# Nanobody variants against a RelE/ParE family toxin

A tryptophan on a strand was the only aromatic residue in an otherwise largely helical site on the target, a RelE/ParE family toxin from a Bacteroidota type II toxin-antitoxin system. All structures and binding outcomes here were computed rather than measured.

Target sequence: MVEVIWTKKALGQLERAVKYIQDEQGTSYAKIVLNKILDSTELLENHPNIGTIEPLLKHKKSEYRFLVVWSYKIIYRMTKSKVVISRVFHTSRDPKKLKGI

Starting nanobody: QVQLVESGGGMVQPGGSLRLSCAASGFTLSYGYMAWVRRAPGKGPEWVSTIELIFSFTYYADSVKGRFTISRDNAKNTLYLQMNSLKPEDTALYYCARGRGSGSLYNVGGMDYWGQGTQVTVSS

The two are predicted to dock like this:
């Protein structure tokens, strides 16, 4: 079991995504999407390797992987004792959201 | 390490109010779920309320809806339960707990850390 932590950037991106969903589709659906994303990232505590290796980040020192939860991509990196949730964004914005990672 | 310390319990007459506090240390209330769970004398744990920590979405057991309000103060790293219109059946040991995922909504099964509890007694 590894510790899962969230960067400030990833939390901010999640906030904006859920706020957008809330505004467009209502609070009930926003709750469902938020809870599904949080559940999916919690699974990484026991299964840190279930995400797909992120090919656009292979040049980085850390190993980056991603999960896809409906239309949202969740980028995380792995250390010896931690999973670090680094980015959360809509899959249509993939290349733009990896900038600065 | 992770610690949860509840306070604010006591004796109150029916119809009264209490505000419970849960001081968290060893983690911040920045994401995830926090909950209140109670254990009445001779009974198992009963889920009371959960707050989701990013958007403050709240969830309540039917038995407390409209009377109890869950909240938090991130600056103080503290969870609260405002309990109004208290009834004798609200008498219990009240715990705060950290939830791991949406399995902590509506039940006690998803809790990974617990406080020691604070006693609430509602009687005349």
């Amino acid at each position: 079991m590894v510790e899962v932590i969230w960067t400030k950037k990833a939390l901010g991106q999640l906030e904006r995504a859920v706020k957008y969903i809330q505004d467009e589709q209502g609070t009930s659906y926003a709750k469902i999407v938020l809870n599904k994303i949080l559940d999916s990232t919690e699974l990484l505590e026991n299964h840190p390797n279930i995400g797909t290796i992120e090919p656009l980040l292979k040049h980085k020192k850390s190993e980056y992987r991603f999960l896809v939860v409906w239309s949202y991509k969740i980028i995380y990196r792995m250390t010896k004792s931690k999973v670090v949730i680094s980015r959360v964004f809509h899959t249509s914005r993939d290349p733009k959201k990896l900038k600065g990672i | 390490q992770v610690q949860l310390v509840e306070s604010g319990g006591g004796m109150v007459q029916p119809g009264g109010s209490l505000r419970l506090s849960c001081a968290a240390s060893g983690f911040t209330l920045s994401y995830g779920y926090m909950a209140w769970v109670r254990r009445a004398p001779g009974k198992g744990p009963e889920w009371v309320s959960t707050i989701e920590l990013i958007f403050s979405f709240t969830y309540y057991a039917d038995s407390v809806k409209g009377r109890f309000t869950i909240s938090r103060d991130n600056a103080k790293n503290t969870l609260y339960l405002q309990m109004n219109s208290l009834k004798p059946e609200d008498t219990a040991l009240y715990y705060c707990a950290r939830g791991r995922g949406s399995g902590s909504l509506y039940n006690v099964g998803g809790m990974d850390y617990w406080g020691q509890g604070t006693q609430v007694t509602v009687s005349s």

Numbering runs sequentially along each chain and follows no antibody scheme. In the starting model, the binder's CDR1 placed Y31 against that tryptophan, W6, and Y33 against target N35 and L38. CDR2 covered helical residues between target L14 and L34, while CDR3 met the target's acidic D39, E42 and E45.

## 1. F57Y

With F57Y in place, the binder was predicted to match the starting design. In CDR2, F57 lay against target T27, A30, K31 and L34. Tyrosine exchanged A30 for V18 and hydrogen-bonded to target Q22, while binder I54 reached target L11. The added contacts brought no clear advantage, and F57 was kept.

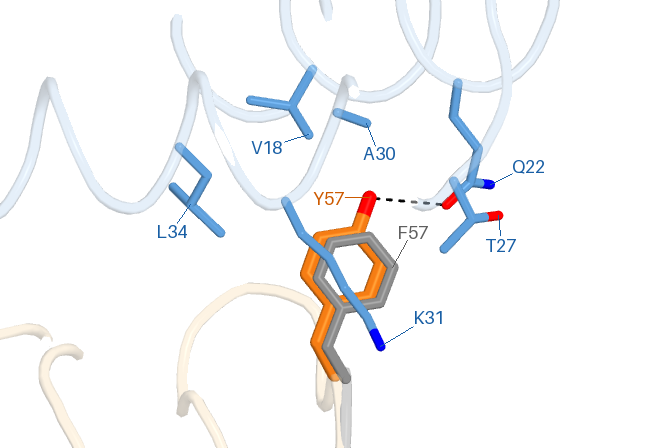
F57Y beside target V18, Q22, T27, A30, K31 and L34, with the old side chain gray, the new one orange and target residues blue. In every panel, a dashed line is a polar contact in that particular model; the discussion ignores those that don't recur across predictions.

## 2. Y33I/F57P

In our computational screen, Y33I/F57P was predicted to weaken binding greatly. The variant could not be placed reliably on the target. Isoleucine cannot make Y33's hydrogen bond to target N35, and proline removes the F57 ring while constraining the backbone, so either mutation could have been responsible.

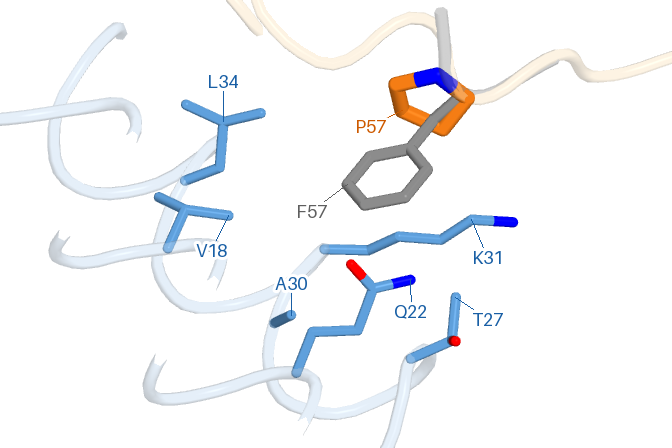
F57P, overlaid on the earlier pose, near target T27, A30, K31 and L34.

## 3. I54W/S102N

With I54W/S102N present, the binder's hold was expected to loosen sharply. Binder I54 had touched target L14, and S102 in CDR3 had hydrogen-bonded to target D39 through both backbone and side chain. Either larger residue may have crowded the interface, but no dependable structure emerged to show it.

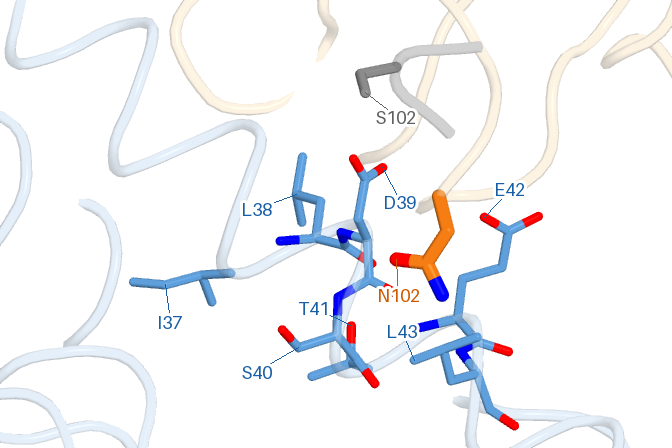
S102N, overlaid on the earlier pose, near target L38, D39 and E42.

## 4. Y33L

For Y33L, predicted binding deteriorated severely relative to the running best. The binding geometry was left uncertain. Leucine lacks both the ring that rested on target N35 and L38 and the hydroxyl that bonded to N35, suggesting that hydrophobicity alone was insufficient here.

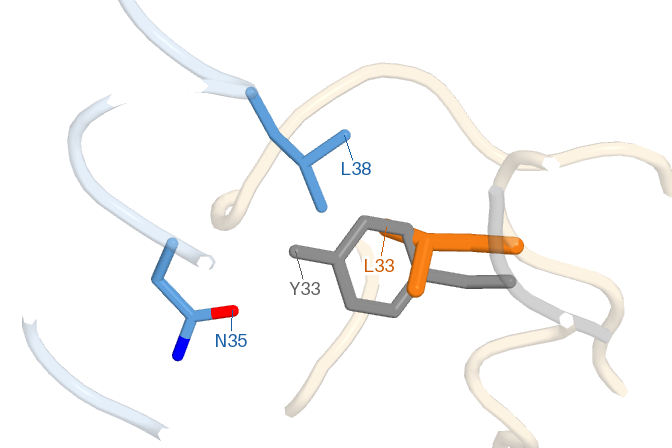
Y33L beside target N35 and L38.

## 5. R100K/L105Q

Carrying R100K/L105Q in CDR3, the binder was modelled as level with the running best. Lysine preserved arginine's salt bridges to target E42 and E45. Q105 hydrogen-bonded to target N35, which leucine had only grazed, while binder Y33 lost its packing against that residue. Neither mutation was retained.

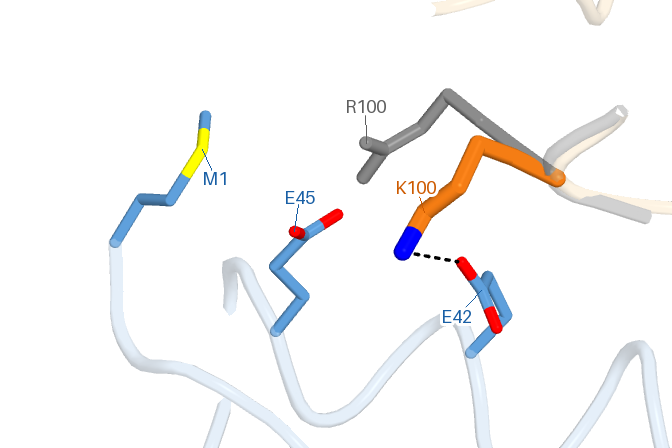
R100K beside target M1, E42 and E45.

## 6. R100Q

The screen predicted that R100Q would leave binding essentially unchanged. Glutamine touched target E42 but gave up the salt bridges to E42 and E45. These apparently contributed little net benefit, perhaps because water competes well for charged groups. The starting design remained the running best.

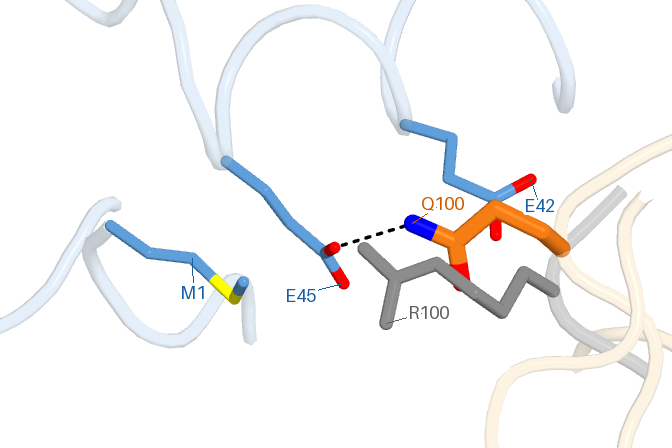
R100Q beside target M1, E42 and E45.

## 7. Y31I

Once Y31I was present, the binder's hold was expected to tighten. Tyrosine had contacted target W6 and L11 and hydrogen-bonded to the backbone of target V4. Isoleucine lost that bond and settled against W6 and L38, a nonpolar patch that plausibly suited its more hydrophobic side chain. This variant became the running best.

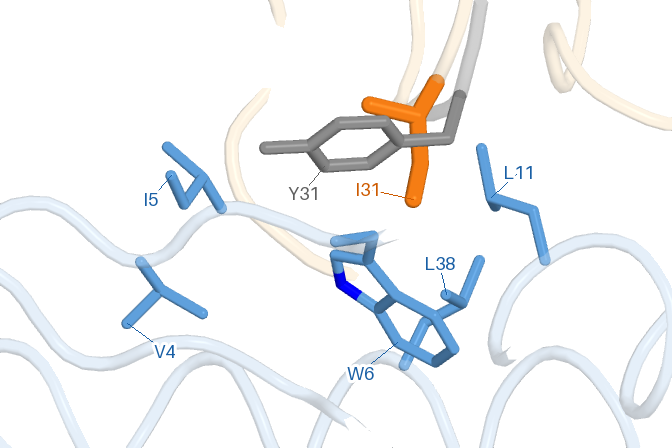
Y31I among target V4, W6, L11 and L38.

## 8. E52W

For E52W, computed binding fell far below the running best. Glutamate in CDR2 had lain against target L34. Although that neighbor is hydrophobic, the bulky indole may not have fitted; without a trustworthy model of the complex, this remained an inference.

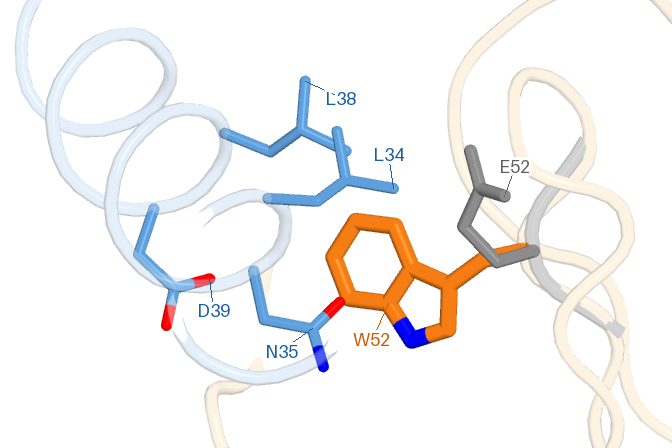
E52W, overlaid on the earlier pose, near target L34, N35, L38 and D39.

## 9. I31V

With I31V in place, the binder matched the running best in predicted binding. Valine stayed against target W6 and touched L11 instead of L38, so a shorter branched side chain appeared to serve this patch equally well. I31 was kept.

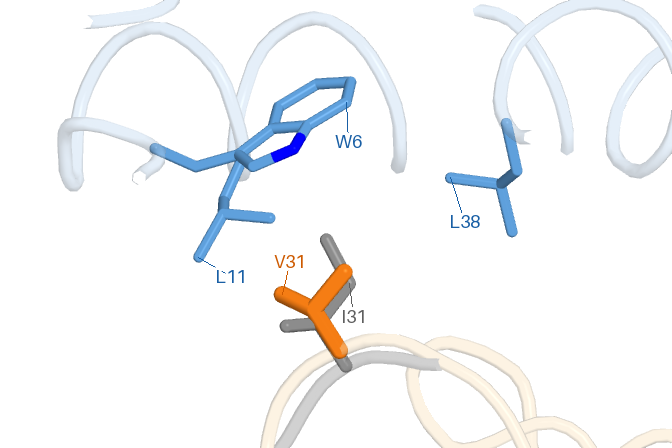
I31V beside target W6, L11 and L38.

## 10. I31W/S102D

In the screen, I31W/S102D was predicted to weaken binding drastically, and it yielded no reliable complex. Tryptophan added bulk where I31 had met target W6 and L38. Aspartate put a negative charge where serine had bonded to target D39, making repulsion plausible, but this variant alone could not separate the two effects.

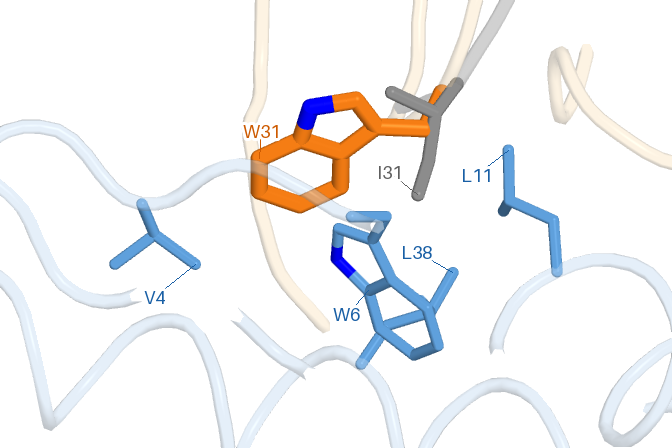
I31W beside target V4, W6, L11 and L38.

## 11. F55Y/T58D

Given F55Y/T58D in CDR2, the binder's modelled hold tightened. F55 had contacted target E15, V18 and L34; tyrosine lay along V18, K19 and Q22 and hydrogen-bonded to Q22. D58 made a backbone hydrogen bond to target K31, which threonine had scarcely reached.

Elsewhere, binder E52 and I54 gained contacts with target L38 and L14, respectively, and binder G101 formed a backbone hydrogen bond to target E42. Both mutations were carried forward, their individual shares unresolved by this comparison.

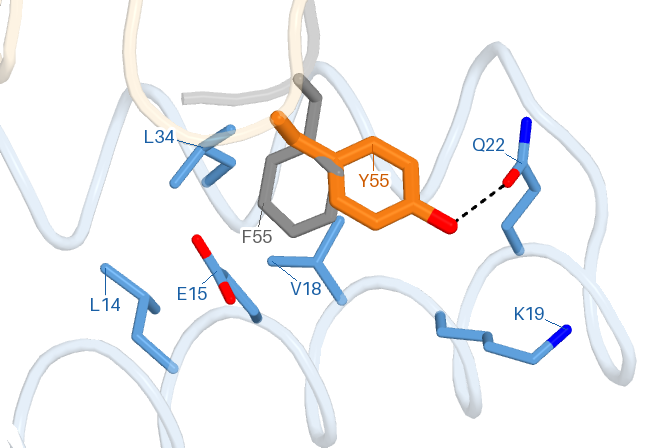
F55Y among target E15, V18, K19, Q22 and L34.

## 12. I31W

For I31W alone, predicted binding stayed about level with the running best, which kept I31. Tryptophan retained target W6, left L38, and both touched V4 and hydrogen-bonded to its backbone. Binder I54 also reached target W6 and L11. This tolerance pointed to S102D as the likelier liability in variant 10, although the CDR2 background had since changed.

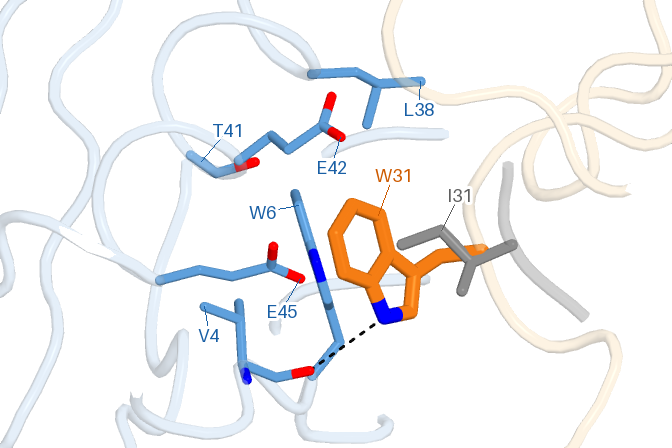
I31W near target V4, W6, L38 and E42.

## 13. I54W/F57P

With I54W/F57P in place, the binder was predicted to underperform the running best by a wide margin. No credible arrangement was obtained. I54 had contacted target L14 and E15, and F57 had spanned target V18, T27, A30, K31 and L34. Both mutations had appeared in earlier, much weaker pairs, but neither was tested alone.

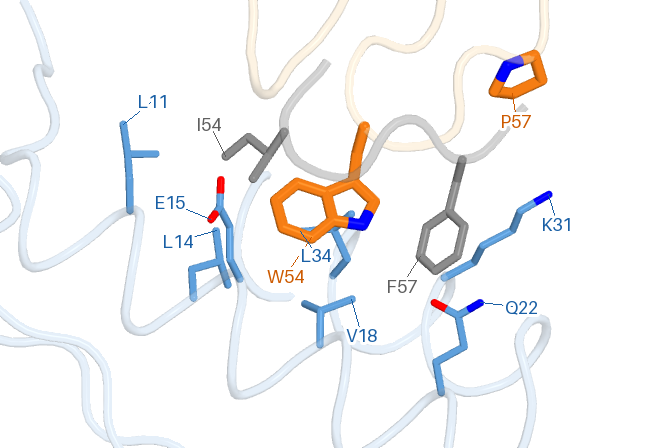
I54W/F57P near target L14, E15, V18, K31 and L34.

## 14. I54V

Our screen predicted that I54V would strengthen binding. Valine touched target L14 and E15 just as isoleucine had, so the contacts did not explain the gain. The smaller side chain may have let CDR2 sit more comfortably. This variant became the running best.

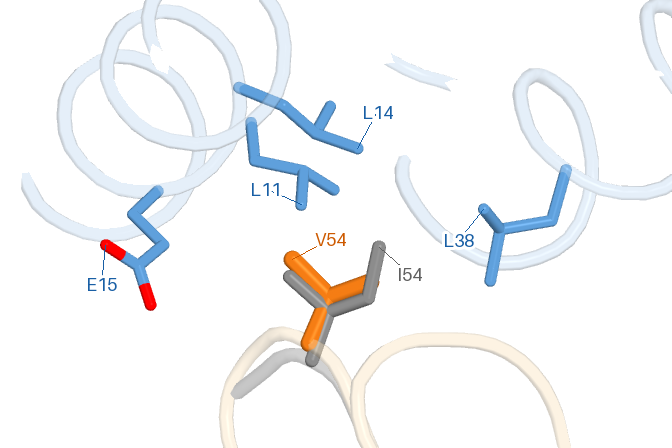
I54V beside target L11, L14, E15 and L38.

## 15. D58T

With the reversion D58T present, the binder's grip was expected to hold steady. The backbone hydrogen bond to target K31 gave way to marginal contact at little cost, suggesting that F55Y had supplied most of the gain in variant 11. D58 stayed in the running best.

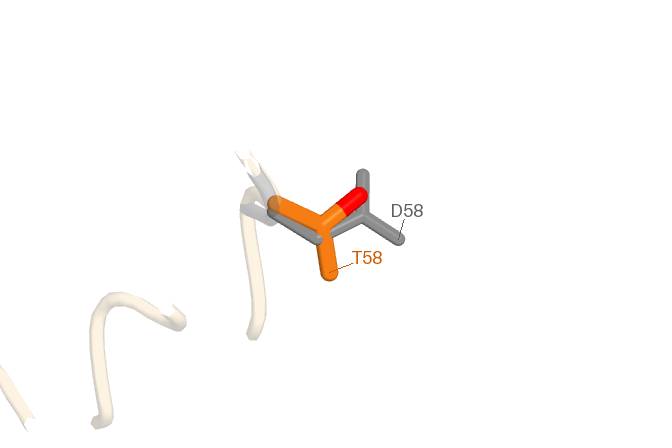
D58T, with no target residue near enough to be drawn.

## 16. Y33H

For Y33H, predicted binding deteriorated relative to the running best. Histidine kept the hydrogen bond to target N35 but lost the packing against N35 and L38, and binder E52 also lost contact with L38. The hydrogen bond therefore seemed insufficient without tyrosine's larger ring, and Y33 was retained.

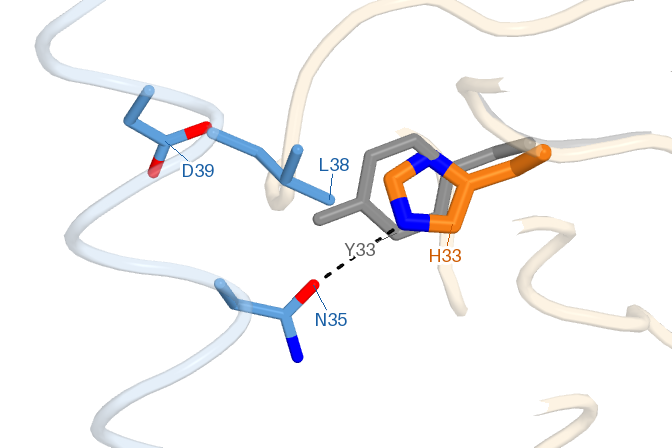
Y33H beside target N35, L38 and D39.

## The final design and the target's preferences

The best design overall was variant 14, carrying Y31I/I54V/F55Y/T58D. Its interface was modelled with confidence, and its predicted binding far exceeded that of the start.

Final sequence: QVQLVESGGGMVQPGGSLRLSCAASGFTLSIGYMAWVRRAPGKGPEWVSTIELVYSFDYYADSVKGRFTISRDNAKNTLYLQMNSLKPEDTALYYCARGRGSGSLYNVGGMDYWGQGTQVTVSS

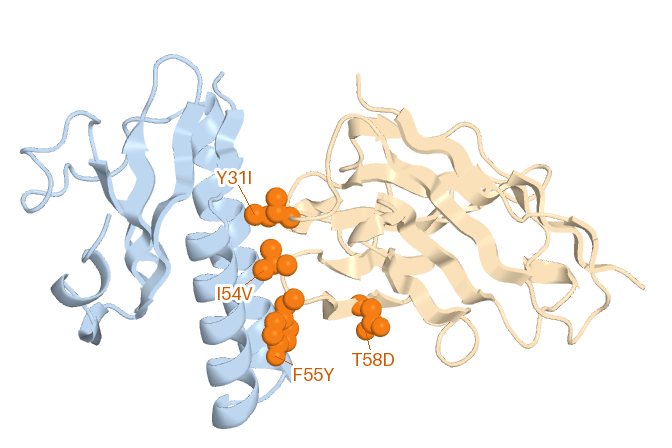
The final complex, with the target pale blue, the binder pale orange and the side chains of Y31I/I54V/F55Y/T58D as orange spheres.

The predictions favored hydrophobic packing supported by hydrogen bonds. In CDR1, binder position 33 was best served by tyrosine, which both covered target L38 and bonded to N35. At position 31, against target W6, isoleucine surpassed tyrosine, and valine and tryptophan each matched isoleucine.

In CDR2, they favored valine at 54 against target L14 and E15, and probably tyrosine at 55 reaching target Q22. Either phenylalanine or tyrosine served at 57 against target T27, K31 and L34, and position 58 accepted aspartate or threonine. In CDR3, the best design kept a small hydrogen-bonding serine at 102 facing target D39, whereas position 100 did not need a positive charge.

The predictions argued directly against leucine or histidine at binder position 33 and tryptophan at 52. Tryptophan at 54, proline at 57 and aspartate or asparagine at 102 also appeared best avoided, although that evidence came only from paired mutations.